Tuning a minibinder against sigma-70 region 2

The starting design is an 89-residue helical minibinder that lays its second and third helices against sigma-70 region 2 from Chitinophaga. All structures and binding effects here are predictions from computed interfaces, not measurements.

Target: MKRKVEQHNDKQLLRRLRTGDPNALNDAYRQYRVWLLVVATTYLTDEAEAKTLVEDFFIECWDKNLFKDVRVPLRTFLFKTLTERCKKQGIQINMYP

Starting design: SEEEKKEIEEKVKELYNEAKSLKKKYKEMRKKGEKISKEEVKKLDELLLEIGDEIDNVKEKLGKDYKDQQLLQTLREARSMVVEILEGV

Here is the predicted structure of the unmutated complex.
């Protein structure tokens, strides 16, 4: 079967994330991790580094309660925030060769 | 096998040409002030996953010679083109 980004449950998933449901965090990670990894490897040459960044990104979103204030589709939040972090990590690597 | 390698080469060319065509299309749409639809974004997301799958397939099934590395480079360029489109959404 072809992998797809599941769109129809994003509103429910985001609502659950806002309420602090840890099962929602796991569900979001499972739903988005492969797609986000493909995005991350566009910016980061080291695939192990990209994997760690995606994992740490989800932990940070949870620890800092970032889903609470999300007012855009979950997909959009994840894409924009992840790519921002990827670009920052790439700049830091270049600063310390 | 030669048959698997030929199938991979054809798929890589297909994905690259599709990404290149879409990049040109959406560059022109942006110049005209046209917005990309939600349905088009979904298709771009699916294409990105498809390119990622093929990168994994190439890494798993092909060696590290020059021609195999060119296939991988072509897929990485296709991936970059699709991500570039999505950054502009």
């Amino acid at each position: 079967m072809k992998r797809k980004v599941e769109q129809h449950n994003d509103k429910q998933l985001l609502r659950r994330l806002r309420t602090g449901d840890p099962n929602a965090l796991n569900d979001a990670y499972r739903q988005y991790r492969v797609w986000l990894l493909v995005v991350a490897t566009t910016y980061l040459t080291d695939e192990a580094e990209a994997k760690t960044l995606v994992e740490d990104f989800f932990i940070e979103c949870w620890d800092k309660n970032l889903f609470k204030d999300v007012r855009v589709p979950l997909r959009t939040f994840l894409f924009k925030t992840l790519t921002e972090r990827c670009k920052k990590q790439g700049i830091q690597i270049n600063m310390y060769p | 096998s030669e048959e698997e390698k030929k199938e991979i080469e054809e798929k890589v060319k297909e994905l690259y040409n599709e990404a290149k065509s879409l990049k040109k299309k959406y560059k022109e749409m942006r110049k005209k002030g046209e917005k990309i639809s939600k349905e088009e974004v979904k298709k771009l997301d699916e294409l990105l996953l498809e390119i990622g799958d093929e990168i994994d397939n190439v890494k798993e099934k092909l060696g590290k010679d020059y021609k195999d590395q060119q296939l991988l480079q072509t897929l990485r360029e296709a991936r970059s083109m699709v991500v570039e489109i999505l950054e502009g959404v």

On the binder's second helix, D45, L48 and L49 cover the target's V34, W35 and V38, while D45, D53 and K59 form salt bridges with target R75, R3 and E47. On the third, R79 and V83 sit over target T42, and L86 and E87 meet target F79. Each step mutates the best design so far, called the current lead.

Step 1 is N57E+E77N, at positions with no stable target contact. The variant's predicted association is favored over the starting design's, making it the current lead. Neither new residue engages the target, and binder D53 loses its salt bridge, so the contacts do not explain the gain.

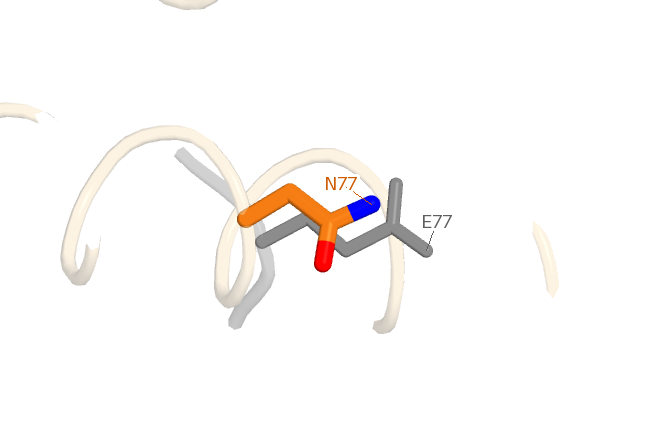
E77N, with the old side chain gray and the new one orange; target residues, blue in the close-ups, are too distant to appear here. In every panel, a dashed line is a polar contact in that particular model; only those that persist from model to model count as bonds in the text.

Step 2, L48A+K59M, trims a leucine resting on target V38 and removes the charge paired with target E47. The prediction is strongly unfavorable, and the lead stands. No reliable binding arrangement emerges; lost hydrophobic packing, the lost salt bridge or both could be responsible.

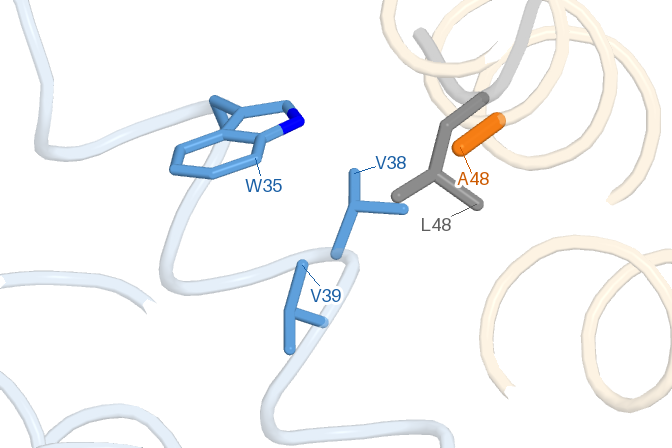
L48A beside target W35, V38 and V39.

Step 3 is K42Q+E46D+D53K. Binder K42 has no regular partner, E46 leans on target V5, and D53 grazes target K2. Of the lead and this variant, the better predicted binder is the variant, so all three mutations carry forward. Binder Q42 and D46 now hydrogen-bond to the backbone of target V5, and K53 lies against target R3. Nearby, binder D45 gains hydrogen bonds with target Q7 and W35, and L48 reaches that same tryptophan. A better hold on the target's N-terminal loop may explain the gain, though no single mutation can be credited.

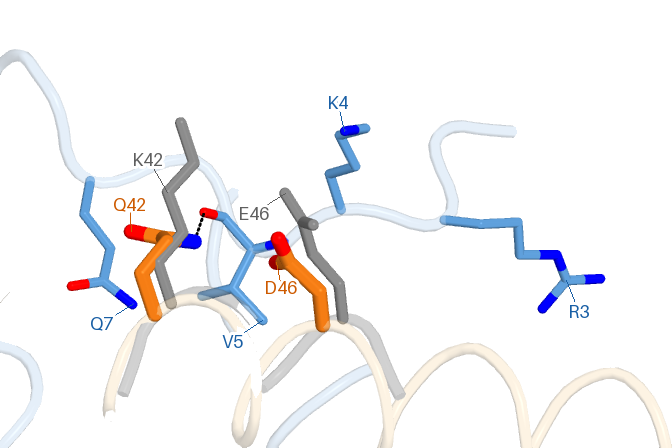
E46D and K42Q with target R3, K4, V5 and Q7.

Step 4, L48F+E87K, enlarges the leucine on target W35 and V38 and replaces a glutamate that touches target F79, hydrogen-bonds to Y43 and pairs with K87. In the prediction, this impairs binding severely, and it is dropped. The variant cannot be placed with confidence. Plausibly the ring crowds the interface, or the new lysine repels the target's.

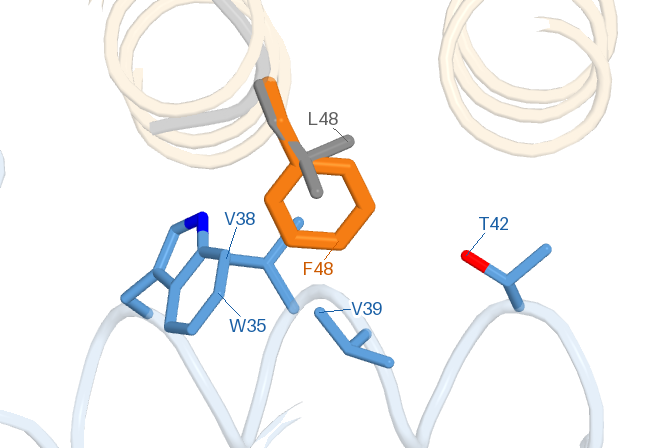
L48F overlaid on the lead's pose, near target W35, V38, V39 and T42.

Step 5 is K53R+R79K+L86F. Binder K53 touches target R3, L86 touches target F79, and R79 lies across target V38 while hydrogen-bonding to T41 and T42. The predicted outcome against the current lead is a large loss. Binder R53 has no lasting contact, F86 adds target W35, and K79 bonds to target T41 and the V38 backbone but no longer to T42. Lysine may be unable to reproduce arginine's spread of hydrogen bonds, although the other mutations could contribute.

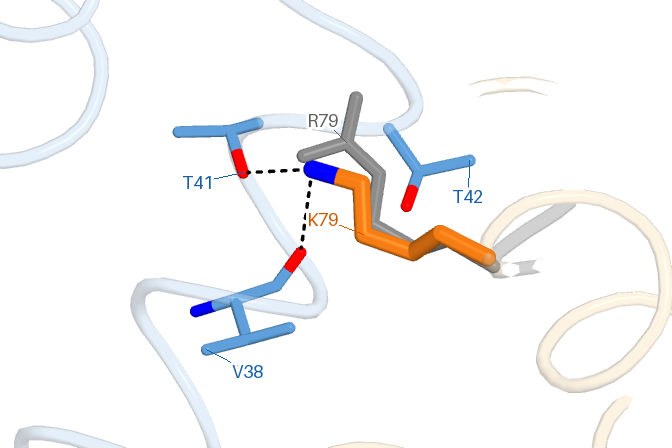
R79K with target V38, T41 and T42.

Step 6, L48F+V89W, changes the leucine on target W35 and V38 and a terminal valine with no consistent contact. Modelled association is heavily disfavored relative to the lead, with no dependable pose. The recurrence of L48F suggests that a rigid ring fits poorly here, without proving it.

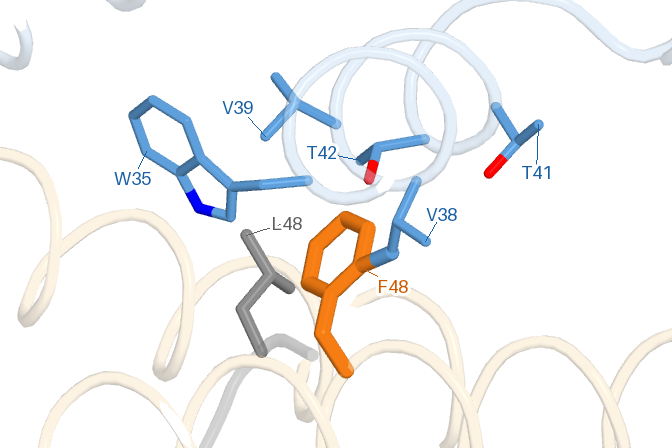
L48F among target W35, V38, V39, T41 and T42.

Step 7, Q42M+E87M, replaces the binder's polar links to the target's V5 backbone, Y43 and K87. The computed result is very unfavorable, and the docking is uncertain. Methionine has a similar reach to the old residues, but presumably cannot replace their hydrogen bonds or the glutamate's charge.

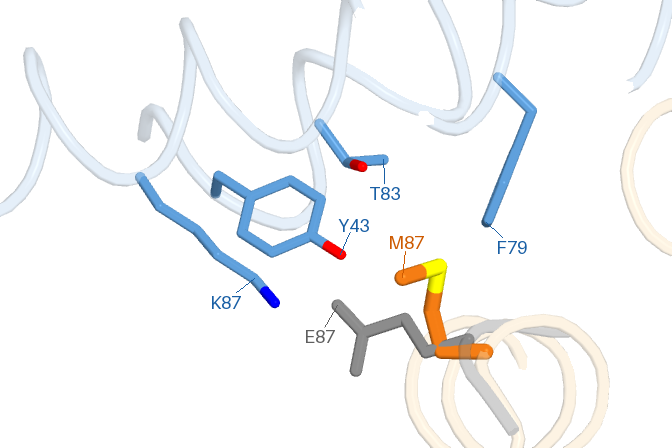
E87M overlaid on the lead's pose, near target Y43, F79, T83 and K87.

Step 8 is D46T+L49S+R79Y. Binder D46 holds the target's V5 backbone, R79 its threonines, and L49 nestles between its loop (R3, K4, V5) and helix (V34, W35). Of the two designs, the lead is by far the better predicted binder. The variant's placement is unresolved, but serine likely leaves a hydrophobic gap, and tyrosine cannot bond as arginine does.

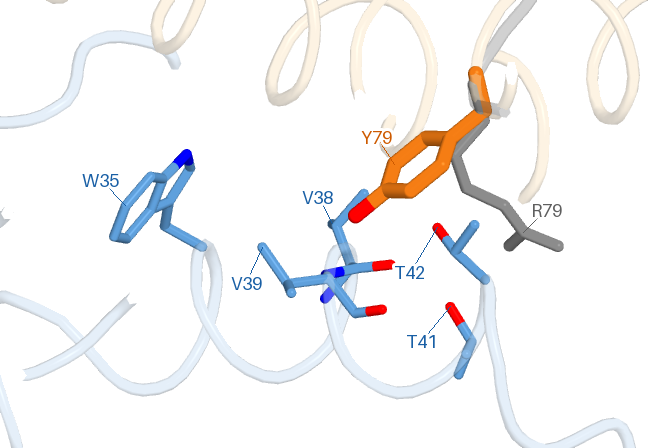
R79Y overlaid on the lead's pose, near target V38, T41 and T42.

Step 9, L48F+L49I+R79T, alters both leucines around target W35 and the arginine on target T41 and T42. It is expected to impair binding greatly. With no trustworthy structure, reshaped packing and threonine's short reach are only candidate explanations.

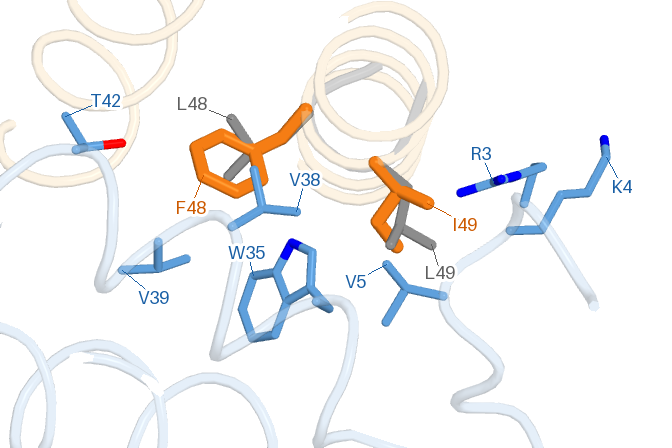
L49I and L48F overlaid on the lead's pose, near target V5, W35 and V38.

Step 10, L48I+L49V, gives those same leucines hydrophobic replacements that branch closer to the backbone. Compared with the lead, the predicted outcome is a loss. Binder I48 keeps target V38 but loses W35, V49 keeps only target W35, and the binder's Q42 and D45 lose their hydrogen bonds to the target's loop. Leucine's length and shape appear to matter at one or both positions, beyond being greasy.

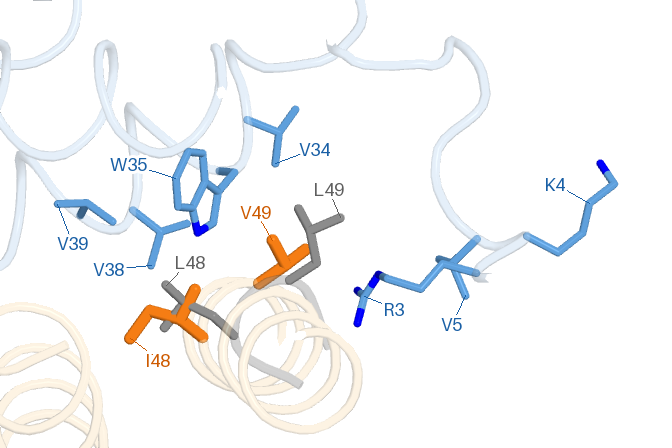
L49V and L48I with target R3, K4, V5, V34, W35 and V38.

Step 11, Q42S+L49F, shortens the glutamine bonded to target V5 and enlarges the leucine between the target's loop and helix. Predicted association is strongly disfavored relative to the lead. Binder S42 bonds to target Q7 instead, and F49 retains only target V34. The larger side chain touches less, suggesting that it cannot settle into leucine's niche.

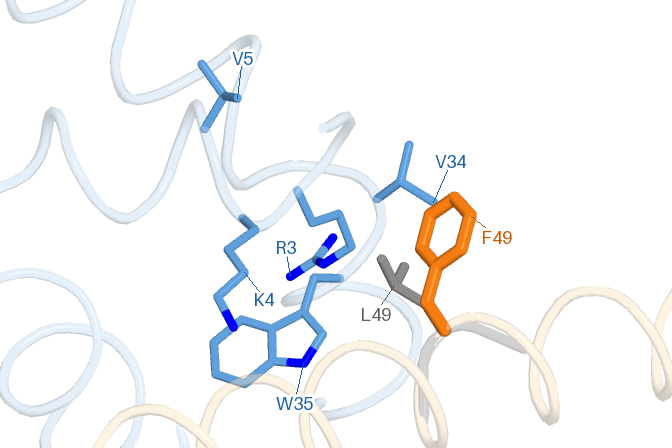
L49F with target R3, K4, V5, V34 and W35.

Step 12, D46N+L49Y+V83F, changes two residues lying along the target's loop and the valine against target T42 and Y43. The forecast is highly unfavorable. No clear pose emerges, perhaps because the new rings need more room than the interface offers.

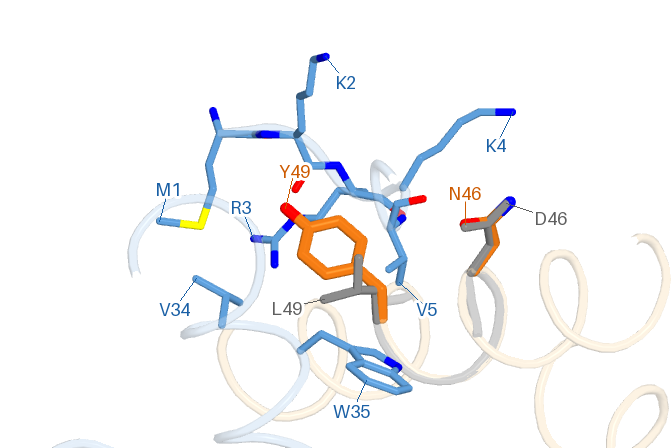
L49Y and D46N overlaid on the lead's pose, near target K4, V5, V34 and W35.

Step 13 is D45A+L49Q+L86Y. Binder D45 links target V5, Q7, W35 and R75, L49 also meets W35, and L86 rests on target F79. Between lead and variant, the prediction prefers the lead by a wide margin. The variant's geometry is uncertain, but removing the aspartate's bonds while adding polar groups at hydrophobic contacts is plausibly costly.

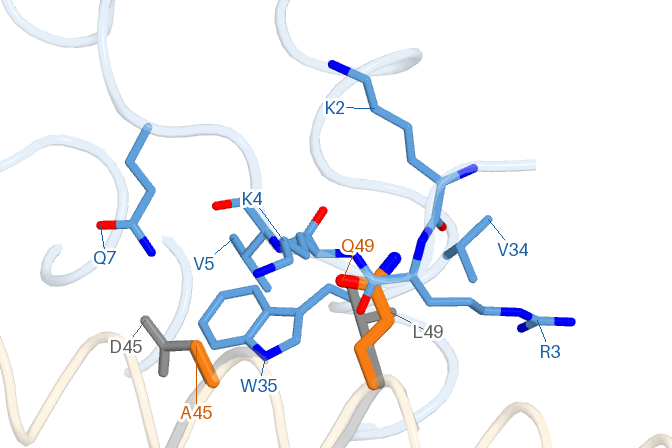
D45A and L49Q overlaid on the lead's pose, near target V5, Q7, V34 and W35.

Step 14, D45T+D46H+E87D, replaces the acids facing target R75, K4 and K87. It is predicted to weaken binding sharply and yields no convincing complex. Two negative charges disappear, and the third, on a shorter side chain, may fall short of its partners.

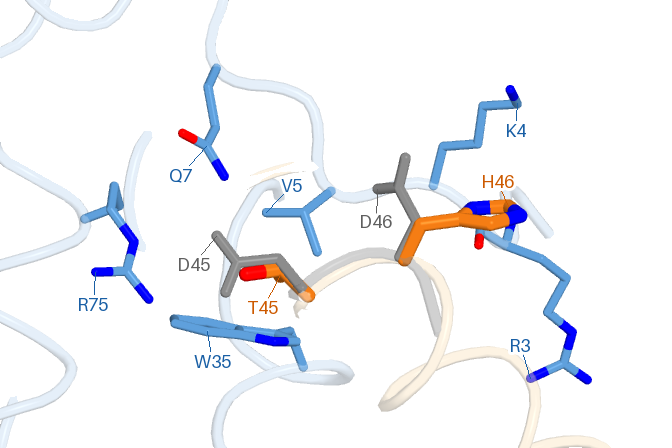
D45T and D46H overlaid on the lead's pose, near target K4, V5, Q7, W35 and R75.

Step 15, D45L+E87V, swaps the acids paired with target R75 and K87 for hydrophobic residues. The computed outcome against the lead is a heavy loss, with no settled pose. A likely reason is that neither new side chain can form salt bridges or hydrogen bonds.

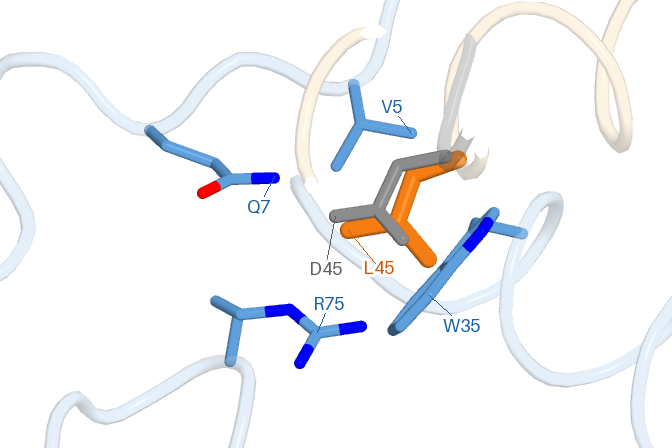
D45L overlaid on the lead's pose, near target V5, Q7, W35 and R75.

Step 16, K53D+Y66E, returns the lysine beside target R3 to aspartate and replaces a tyrosine with no persistent target contact. Predicted association is favored, and this variant becomes the current lead. Binder D53 forms a salt bridge with target R3, while E66 finds no partner. Charge pairing may help, but Y66E could also contribute, and the earlier gains came without that bridge.

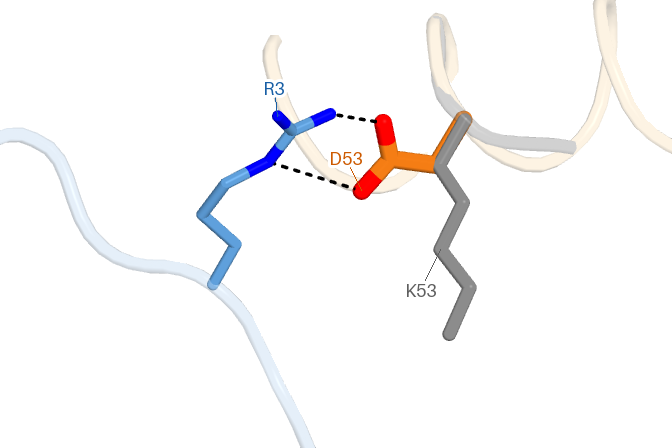
K53D beside target R3.

Step 17, R79W+V83G+L86F, reworks the third helix where it meets target V38, T41, T42, Y43 and F79. The prediction is deeply unfavorable against the new lead, and the binding mode is unclear. Tryptophan probably cannot sustain arginine's hydrogen bonds, while glycine removes packing and tends to loosen helices.

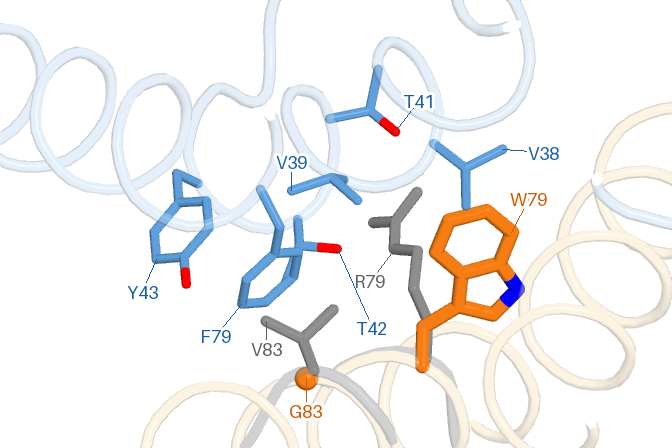
R79W and V83G overlaid on the lead's pose, near target V38, T41, T42, Y43 and F79.

Step 18 is V41A+L48V+R79M. Binder V41 touches target R75, L48 covers target W35 and V38, and R79 bonds to the target's threonines. Of the two designs, the lead is much the better modelled binder. Binder A41 loses its contact, V48 keeps both partners, and M79 lies on target V38 and T42 without hydrogen bonds. This fits the idea that packing alone is insufficient at binder position 79, though it does not isolate that mutation.

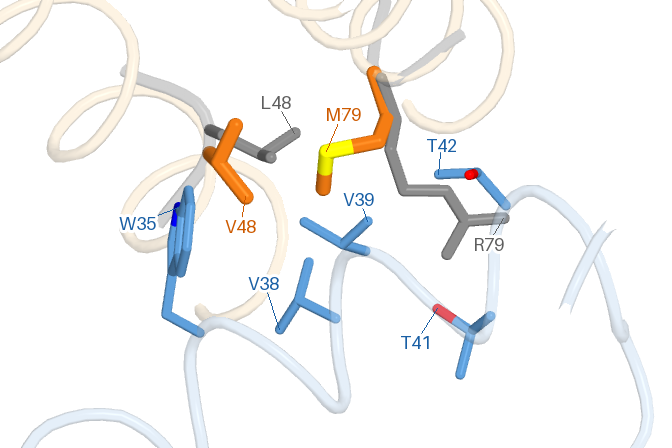
R79M and L48V with target W35, V38, T41 and T42.

Step 19, D45L+D53M+R79A, removes the acids paired with target R75 and R3 and the arginine on target T41 and T42. It is expected to impair binding badly, and the lead stays. The binder shifts: its L45 meets target W35, R75, T76 and F79, and its Q42 and D46 turn to target T76 and R75, while M53 and A79 only skim the surface. The new contacts apparently cannot make up for the lost polar anchors.

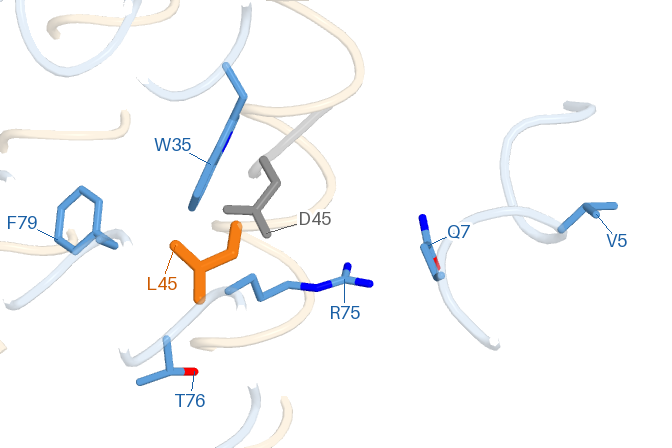
D45L with target V5, Q7, W35, R75, T76 and F79.

The best design overall is the lead from step 16, predicted to bind far better than the start. It carries K42Q+E46D+N57E+Y66E+E77N, with position 53 back at its original aspartate.

Final design: SEEEKKEIEEKVKELYNEAKSLKKKYKEMRKKGEKISKEEVQKLDDLLLEIGDEIDEVKEKLGKDEKDQQLLQTLRNARSMVVEILEGV

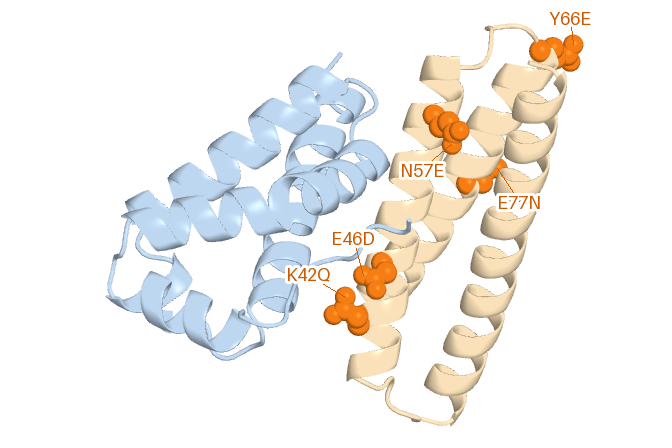
The final complex, with the target pale blue, the binder pale orange and the side chains that differ from the start as orange spheres.

For this target, the predictions favor a closely fitted hydrophobic center ringed by polar anchors. Because mutations come in groups, each position's role is an inference. The center is leucine at binder positions 48 and 49, around target W35, with binder V83 on target T42 and Y43 and binder L86 on target F79. The binder's anchors are D45 for target R75 and Q7, E87 for target Y43 and K87, and R79 for target T41 and T42.

At the edges, the favored design uses Q42 and D46 to hydrogen-bond with the target's loop backbone, and E50, D53 and K59 to complement target K2, R3 and E47. The predictions argue against putting aromatic rings in the center, shortening or rebranching the leucines, making the acidic anchors hydrophobic, and replacing binder R79, even with lysine.